# Antibody Fv substitutions against a Paraburkholderia response regulator

The target, a Paraburkholderia response regulator or possibly one domain of it: MREKSVRTKTVCVIDDELAIRQSTMAMARSLGYHAYAFACAEDFLTSGVPERIDCLVCDIQMSGMSGTALLSHMRTLGEVVPFIFVSGHVTAHDHLVISRYDAPLLEKPIEPDELAALLVTILGTP

The starting antibody Fv: VH: QVQLQQSGPRLVRPSQTLSLTCAISGDSISNVLAFWSWIRQSPSRGLEWLGRTVVGRRWRNDYAVSVKSRITVNPDTSRNQFTLQLNSVTPEDTALYYCARLIFSSDISGFDYWGQGTLVTVSS VL: QSALTQPASVSGSPGQSITISCTGTSSDIGISWLVSWYQQHPDKAPKVLLYDVSERPSGVSSRFSGSKSGNTASLTISGLQAEDQADYHCSSFDRSPRAVFGGGTKLTVL

Co-folded model of the target and the binder:
Amino acid sequence: MREKSVRTKTVCVIDDELAIRQSTMAMARSLGYHAYAFACAEDFLTSGVPERIDCLVCDIQMSGMSGTALLSHMRTLGEVVPFIFVSGHVTAHDHLVISRYDAPLLEKPIEPDELAALLVTILGTP
Amino acid sequence: QVQLQQSGPRLVRPSQTLSLTCAISGDSISNVLAFWSWIRQSPSRGLEWLGRTVVGRRWRNDYAVSVKSRITVNPDTSRNQFTLQLNSVTPEDTALYYCARLIFSSDISGFDYWGQGTLVTVSS
Amino acid sequence: QSALTQPASVSGSPGQSITISCTGTSSDIGISWLVSWYQQHPDKAPKVLLYDVSERPSGVSSRFSGSKSGNTASLTISGLQAEDQADYHCSSFDRSPRAVFGGGTKLTVL
Repeated sequence: MREKSVRTKTVCVIDDELAIRQSTMAMARSLGYHAYAFACAEDFLTSGVPERIDCLVCDIQMSGMSGTALLSHMRTLGEVVPFIFVSGHVTAHDHLVISRYDAPLLEKPIEPDELAALLVTILGTP
Repeated sequence: QVQLQQSGPRLVRPSQTLSLTCAISGDSISNVLAFWSWIRQSPSRGLEWLGRTVVGRRWRNDYAVSVKSRITVNPDTSRNQFTLQLNSVTPEDTALYYCARLIFSSDISGFDYWGQGTLVTVSS
Repeated sequence: QSALTQPASVSGSPGQSITISCTGTSSDIGISWLVSWYQQHPDKAPKVLLYDVSERPSGVSSRFSGSKSGNTASLTISGLQAEDQADYHCSSFDRSPRAVFGGGTKLTVL
């Protein structure tokens, strides 16, 4: 298994907390993925990056456009990129959204081994 | 404050094309967060979503199956507006037509701004 | 033929509570968090009253509340007032997803 033609997968991290963005990017990069990060969903959507990512690791509770609102927006566009949600406080409403789109959820603080297992499952080993 | 101002004819003959314009103020047609939509209302069918455009890279337009073969929604970025064209109209297309903005956010989700409505009658 | 079923009319007296139902399927109302309600006064465009089943936009009175059970969403108006007399429309998204609406409910305040 040495597919030199297989491109390196890209993870995008969206979280309004700098420390979380930095640690999550470092986790993804240590596994061999490319990683980008944004402080909010609006910056992500305007960046030109959305068409070139393979997975989103996205905080649910953000001002303006929440992680679940971003998922709804992207699915309404027809984008099917996998989401992994991250949250400190998961509501019953958030569970309904996540179940509709079959998106995994990680509770903060993020366990590195849990995130790594999800990324490998979704994207494969780099 | 976002405002949507509609214009277009109120009487259209069967088999012709219905054309309506929605001018946007207080927002940009190029706002990637917005789905610029057309919805019509009649006593027999209530509110009926027809289609939308978003100014972006792919999946710019989506249309209701019932009108997909006859509808076009076009953005005009230079005039900050978007249009509805519905071809080959019949009396069943008689309705009150609205343009509306669909948005998803923590503060509100749904069709948050609507035009004033244009009653279009399709009659010989 | 609306995708979602609402009663054609409801009525109530000032000060009372009323509830308007909106019934769909497991693929729209049943698992959807995107249920919205719109209030429409005569000769006016609809206005968002509730979104995400039960959330109120800024400026909407706490007299308006929403809930969902199974394939039915509900709008409850407590402390009914004369100005509540209007048409009420529910909305969700289908599996495409595309917006779908109920047939509308005319509320009469007696």

The site centres on two helical stretches of the target, one carrying Glu42, Leu45 and Thr46, the other Ser72, His73, Thr76 and Leu77. Heavy-chain CDR-H1 spans both, and CDR-H2 lies near target Leu77, Glu51 and Glu79. CDR-H3 reaches from the second stretch to the target's Met62–Ser66 loop, while the light chain extends toward target Arg100.

The structures and binding effects described here, however plausible, are computed rather than measured. Residues are numbered sequentially along each chain, not by an antibody scheme.

## Heavy-chain L33R

Heavy-chain Leu33, in CDR-H1, rests against target Glu42 and Leu45. The binder with L33R is predicted to fall far short of the starting design, which remains the running best.

The variant cannot be placed reliably on the target, so its contacts are unknown. Arginine beside a glutamate looks attractive, but a nearby opposite charge appears insufficient to accommodate it in this sequence.

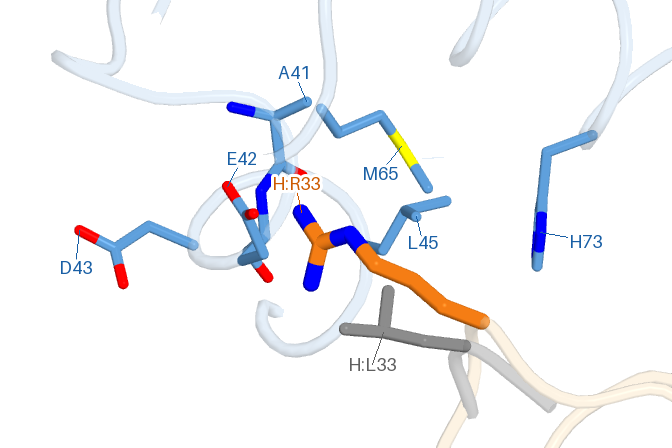
Heavy-chain L33R is overlaid on the earlier design's pose, with the old side chain gray, the new one orange and target residues, including Glu42, Leu45 and Met65, blue. The close-ups each come from a single predicted structure, whose polar contacts are dashed; only those that persist from model to model count as bonds in the text.

## Heavy-chain V55Y

Heavy-chain Val55, in CDR-H2, makes no persistent contact with the target. The V55Y variant is predicted to bind better and is kept as the running best.

The tyrosine makes no lasting contact either. Elsewhere, heavy-chain Arg58 loses its salt bridge to target Glu79, heavy-chain Ser106 its hydrogen bond to the target Ser66 backbone, and light-chain Ile31 its contact with target Arg100. The contacts do not explain the gain, though an effect on loop shape is possible.

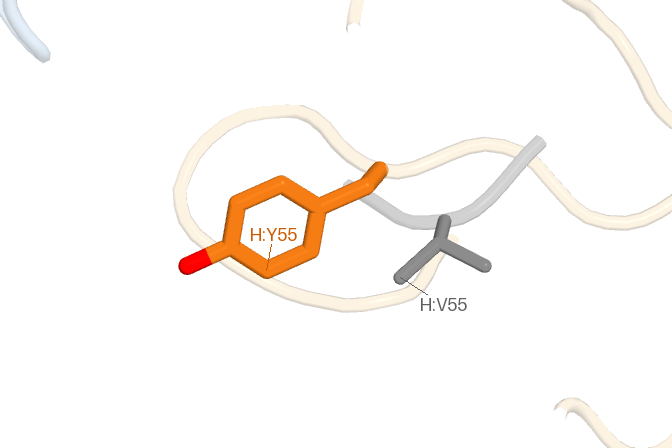
Heavy-chain V55Y is shown, with no target residue near enough to be drawn.

## Heavy-chain F35L

The ring of heavy-chain Phe35, in CDR-H1, covers target His73, Thr76 and Leu77. For F35L, the predicted call is worse, and phenylalanine stays.

Leucine reaches only target Leu77. Light-chain Phe93 and Pro97 pick up target Thr76 and Gly78, respectively, while light-chain Trp33 leaves target Val97. Leucine is still hydrophobic, but it probably lacks the breadth to span neighbouring turns of the helix.

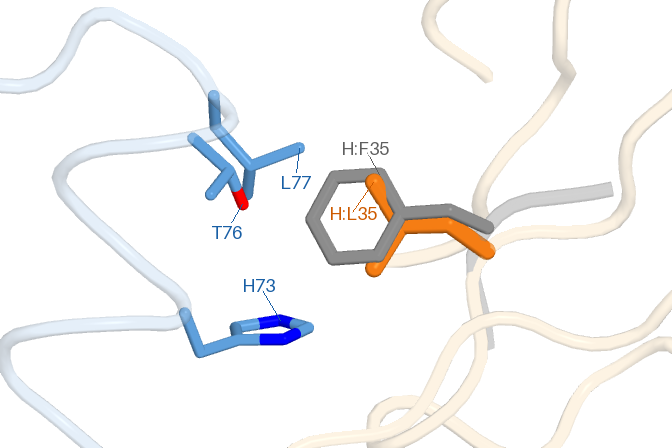
Heavy-chain F35L is shown with target His73, Thr76 and Leu77.

## Heavy-chain S106N

In the running best, heavy-chain Ser106 of CDR-H3 hydrogen-bonds to the backbone of target Gly64. S106N is a predicted improvement and is carried forward with V55Y.

Asparagine hydrogen-bonds to the backbone of target Met62 and Ser66, pairs its own backbone with that of Gly64, and nestles against Gly64 and Met65. Heavy-chain Arg60 also meets target Glu79. The amide reaches farther than a serine hydroxyl and has separate donor and acceptor groups, which probably lets it bridge this loop.

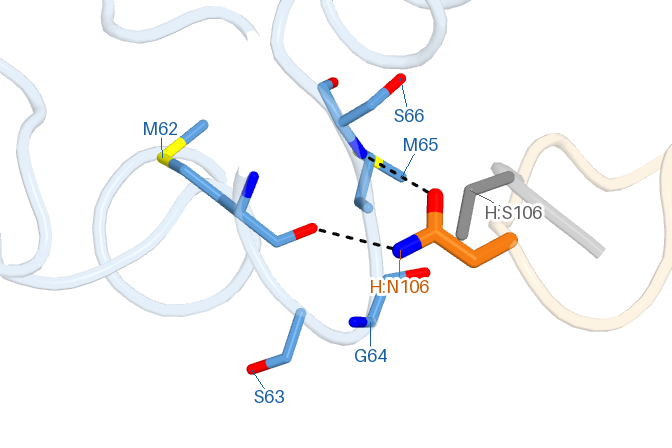
Heavy-chain S106N is shown beside target residues Met62 through Ser66.

## Heavy-chain L102I

Heavy-chain Leu102, in CDR-H3, only grazes target Thr76. The binder with L102I is expected to underperform the running best by a wide margin and is set aside.

Isoleucine has no stable target contact. Heavy-chain Asn106 loses its backbone pairing and packing with target Gly64, although it gains a hydrogen bond to Ser66, and heavy-chain Arg60 shifts from target Glu79 to the Leu77 backbone. Because isoleucine branches closer to the main chain, it may distort CDR-H3 despite matching leucine in size.

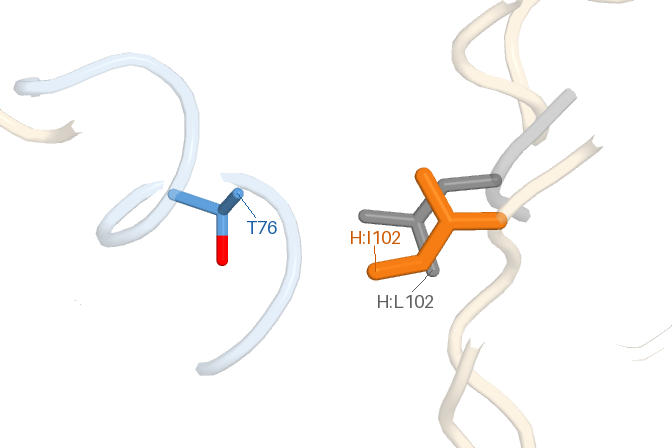
Heavy-chain L102I is shown with target Thr76.

## Light-chain S32G

Light-chain Ser32, in CDR-L1, has only marginal contact with target Arg100 in the running best. The S32G variant is dropped, with far worse predicted binding.

No dependable bound structure emerges. The loss of so light a contact hardly explains the result, but glycine's flexibility may unsettle the loop that presents light-chain Trp33 and Leu34 to the target.

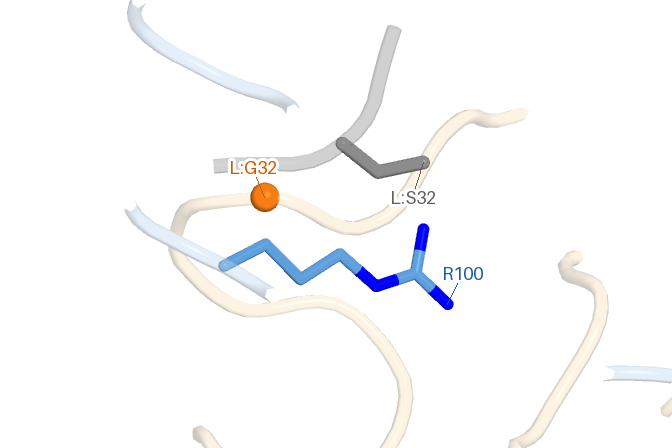
Light-chain S32G is shown with target Arg100.

## Heavy-chain L33R + G56A

Heavy-chain Leu33 still lies against target Glu42 and Leu45, while heavy-chain Gly56, in CDR-H2, just brushes target Leu77. For L33R + G56A, the computed call is better, and both join V55Y and S106N in the running best.

Heavy-chain Arg33 packs against target Glu42 and Met65, with no salt bridge evident, and heavy-chain Ala56 settles on target Leu77. Heavy-chain Val32 gains target Glu42, and heavy-chain Arg57 contacts target Phe44 and hydrogen-bonds to its backbone. In exchange, heavy-chain Arg52, Val54 and Arg60 give up interactions with target Thr76, Leu77 and Glu79, respectively.

Alanine's methyl group may fill a small space and steady CDR-H2. Since L33R alone fares poorly in the starting design, arginine's value seems to depend on context. Neither substitution can take sole credit, and V55Y or S106N may also help accommodate the arginine.

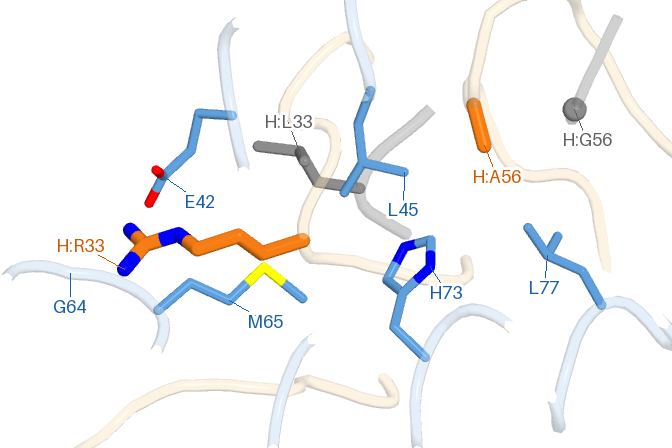
Heavy-chain L33R + G56A is shown with target residues including Glu42, Leu45, Met65 and Leu77.

## Heavy-chain R33N

Heavy-chain Arg33 now lies against target Glu42 and Met65. R33N is likely a large setback for predicted binding and is not retained.

Asparagine hydrogen-bonds to target Glu42 and still touches Met65. However, heavy-chain Arg57 loses its hold on target Phe44 and its backbone pairing with Leu45. The shorter side chain may change how the Fv sits, at a cost the new hydrogen bond cannot repay.

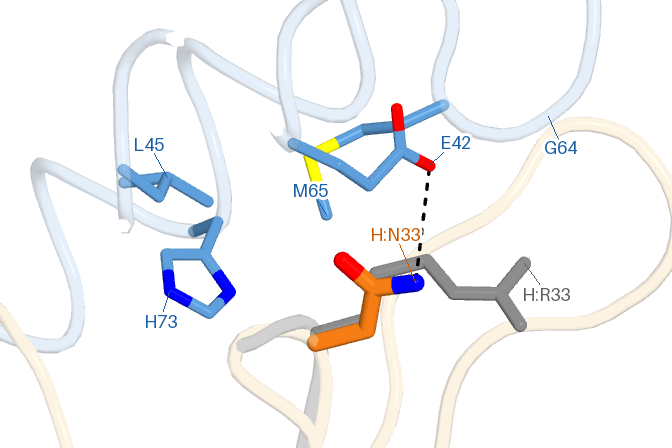
Heavy-chain R33N is shown with target Glu42, Leu45, Gly64, Met65 and His73.

## Heavy-chain F104S

Heavy-chain Phe104, in CDR-H3, lies across target Ser72, His73 and Thr76. The binder with F104S is predicted to underperform the running best, so the ring stays.

Serine touches and hydrogen-bonds to target His73 but leaves Ser72 and Thr76. Heavy-chain Asn106 also loses contacts with target Met62 and Gly64, although CDR-H2 gains some elsewhere. The ring probably both covers the helix and helps position the rest of CDR-H3.

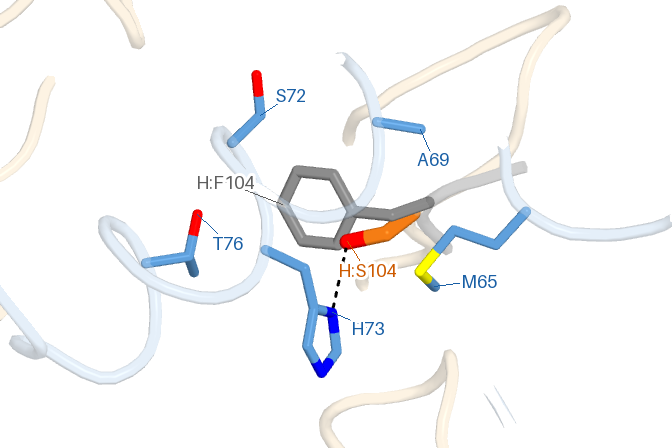
Heavy-chain F104S is shown with target residues including Ser72, His73 and Thr76.

## Heavy-chain R33H + F35K

Heavy-chain Arg33 contacts target Glu42 and Met65, and heavy-chain Phe35 covers target His73, Thr76 and Leu77. The R33H + F35K variant is modelled as binding far worse and is discarded.

Its position on the target is too uncertain for contacts to be assigned. Histidine has less reach than arginine, and lysine brings a charge to a patch previously covered by a nonpolar ring. Either or both could be responsible.

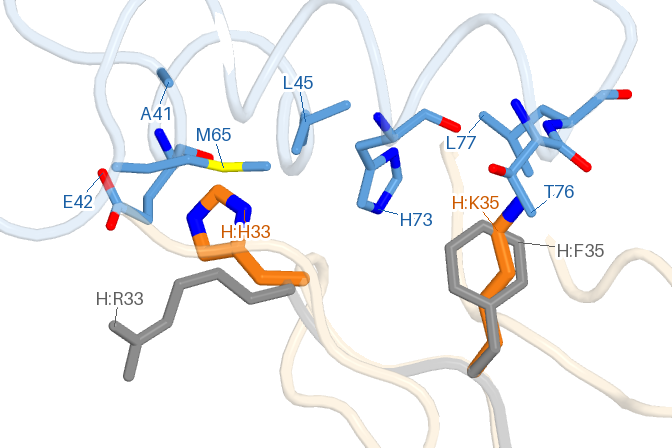
Heavy-chain R33H + F35K is overlaid on the earlier design's pose, near target Glu42, Met65, His73, Thr76 and Leu77.

## Heavy-chain V32R + N106Y

Heavy-chain Val32 sits against target Glu42, Leu45 and Thr46, with a backbone hydrogen bond to His73, while heavy-chain Asn106 bridges the target's Met62–Ser66 loop. For V32R + N106Y, the predicted call is far worse, and neither is kept.

The arginine retains only target Thr46, and the tyrosine finds no consistent partner. Heavy-chain Arg57 also loses interactions with target Phe44 and Leu45. Both replacements may be too bulky for these close fits, but their effects cannot be separated.

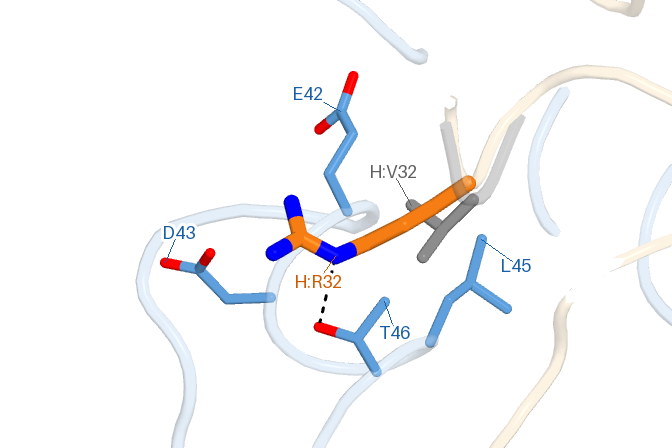
Heavy-chain V32R is shown with target Glu42, Asp43, Leu45 and Thr46.

## Heavy-chain R33T

This design puts threonine in place of heavy-chain Arg33, which touches target Glu42 and Met65. R33T is an expected setback, leaving the running best unchanged.

Threonine keeps both partners, yet heavy-chain Arg57 loses target Phe44, and heavy-chain Asn106 trades its hydrogen bond to the target Met62 backbone for one to Ser66. Reaching the same partners with a short, branched side chain may shift the neighbouring loops.

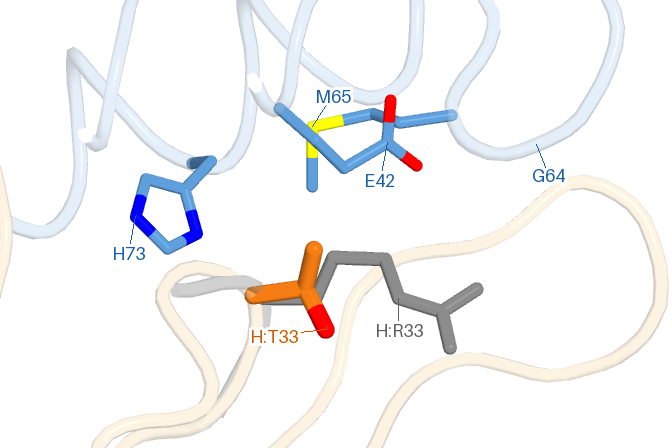
Heavy-chain R33T is shown with target Glu42, Gly64, Met65 and His73.

## Heavy-chain R33E

This substitution reverses the charge of heavy-chain Arg33 where it meets target Glu42 and Met65. The binder with R33E is computed to trail the running best by a large margin and is not carried forward.

The modelling yields no trustworthy arrangement of the complex. Repulsion between the new glutamate and target Glu42 is a reasonable inference, though there are no contacts to confirm it.

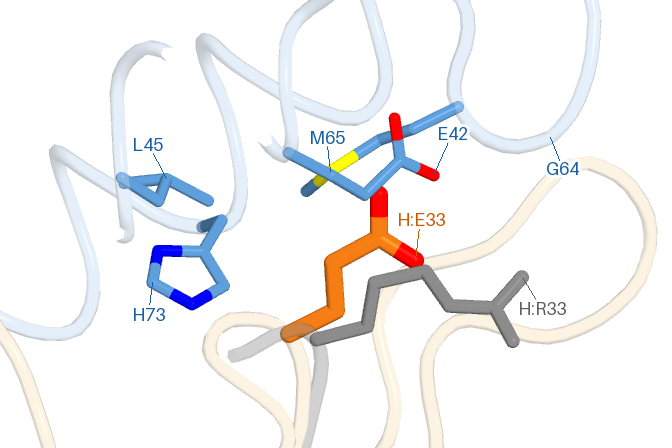
Heavy-chain R33E is overlaid on the earlier design's pose, near target Glu42, Leu45 and Met65.

## Heavy-chain F104L

Leucine here replaces heavy-chain Phe104, whose ring spans target Ser72, His73 and Thr76. The F104L variant is predicted to bind far worse and is dropped.

Leucine holds only target Thr76. Heavy-chain Asn106 loses hydrogen bonds to target Met62 and Gly64 while gaining one to Ser66, and heavy-chain Arg33 moves from target Glu42 to Gly64. Hydrophobicity alone appears insufficient. Serine keeps contact with target His73 and leucine does not, which may explain why the more conservative substitution costs more.

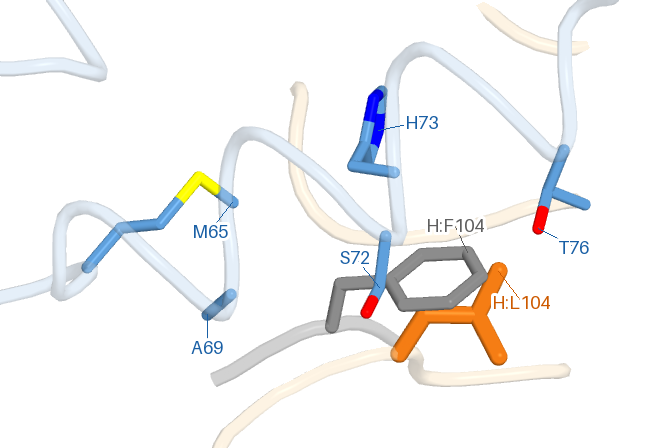
Heavy-chain F104L is shown with target Met65, Ala69, Ser72, His73 and Thr76.

## Heavy-chain R33Y + light-chain P97H

Heavy-chain Arg33 rests on target Glu42 and Met65, and light-chain Pro97, in CDR-L3, on target Thr76 and Gly78. R33Y + P97H is likely a setback in the predictions, and neither is adopted.

Tyrosine keeps target Glu42 but exchanges Met65 for Leu45, while histidine moves to target Arg75 and Tyr101. Heavy-chain Val32 loses target Glu42, and heavy-chain Arg57 leaves target Phe44 for Glu51. Several contacts of the starting design return, suggesting a drift toward that earlier fit, though neither substitution can be singled out.

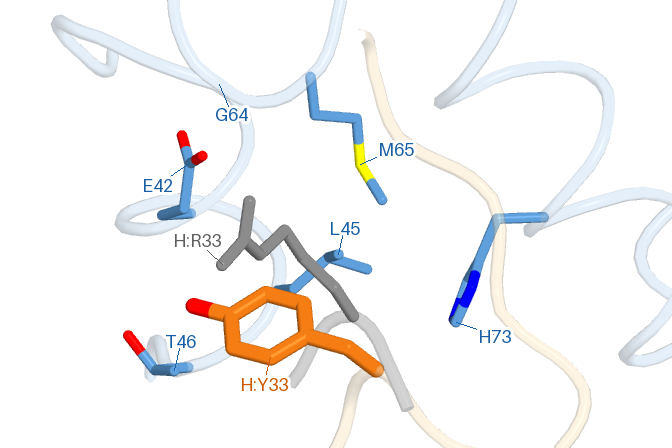
Heavy-chain R33Y is shown with target residues including Glu42, Leu45 and Met65.

## The final design

The best design overall carries heavy-chain L33R + V55Y + G56A + S106N and an unchanged light chain. It is predicted to bind far better than the start, with a confidently modelled interface.

Its sequence: VH: QVQLQQSGPRLVRPSQTLSLTCAISGDSISNVRAFWSWIRQSPSRGLEWLGRTVYARRWRNDYAVSVKSRITVNPDTSRNQFTLQLNSVTPEDTALYYCARLIFSNDISGFDYWGQGTLVTVSS VL: QSALTQPASVSGSPGQSITISCTGTSSDIGISWLVSWYQQHPDKAPKVLLYDVSERPSGVSSRFSGSKSGNTASLTISGLQAEDQADYHCSSFDRSPRAVFGGGTKLTVL

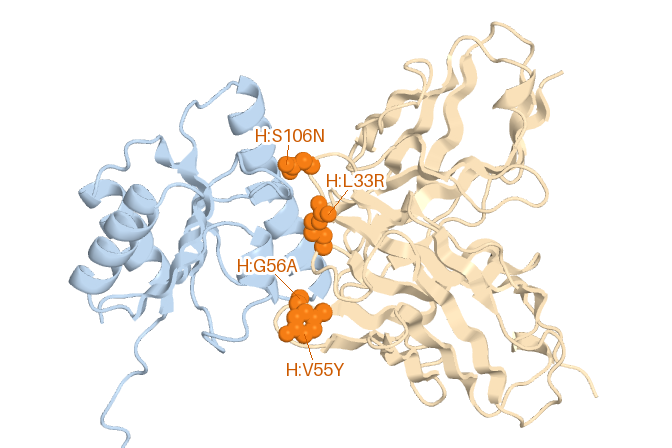
The whole final complex is shown with the target pale blue, the binder pale orange and the side chains that differ from the start as orange spheres.

## What this target wants from a binder

The predictions favor broad aromatic cover over the target's Ser72–Leu77 stretch, supplied by heavy-chain Phe35 and Phe104, with the small heavy-chain Ala56 beside target Leu77. At the target's Met62–Ser66 loop they favor a compact amide, heavy-chain Asn106, that can hydrogen-bond to the backbone.

Near target Glu42, the preferred design has a small hydrophobic side chain, heavy-chain Val32, and a long positive one, heavy-chain Arg33. That arginine is supported only in the company of the other retained substitutions. Heavy-chain Arg57 hydrogen-bonds to the backbone of target Phe44, Ser47 and Pro50, heavy-chain Arg60 forms a salt bridge with target Glu79, and light-chain Trp33 engages target Arg100, though none is tested by substitution.

The predictions argue against shrinking either phenylalanine, placing a short polar or acidic residue at heavy-chain position 33, or enlarging heavy-chain positions 32 and 106 together. They also favor keeping heavy-chain Tyr55, heavy-chain Leu102 and light-chain Ser32, which touch the target little or not at all but may shape the loops that do.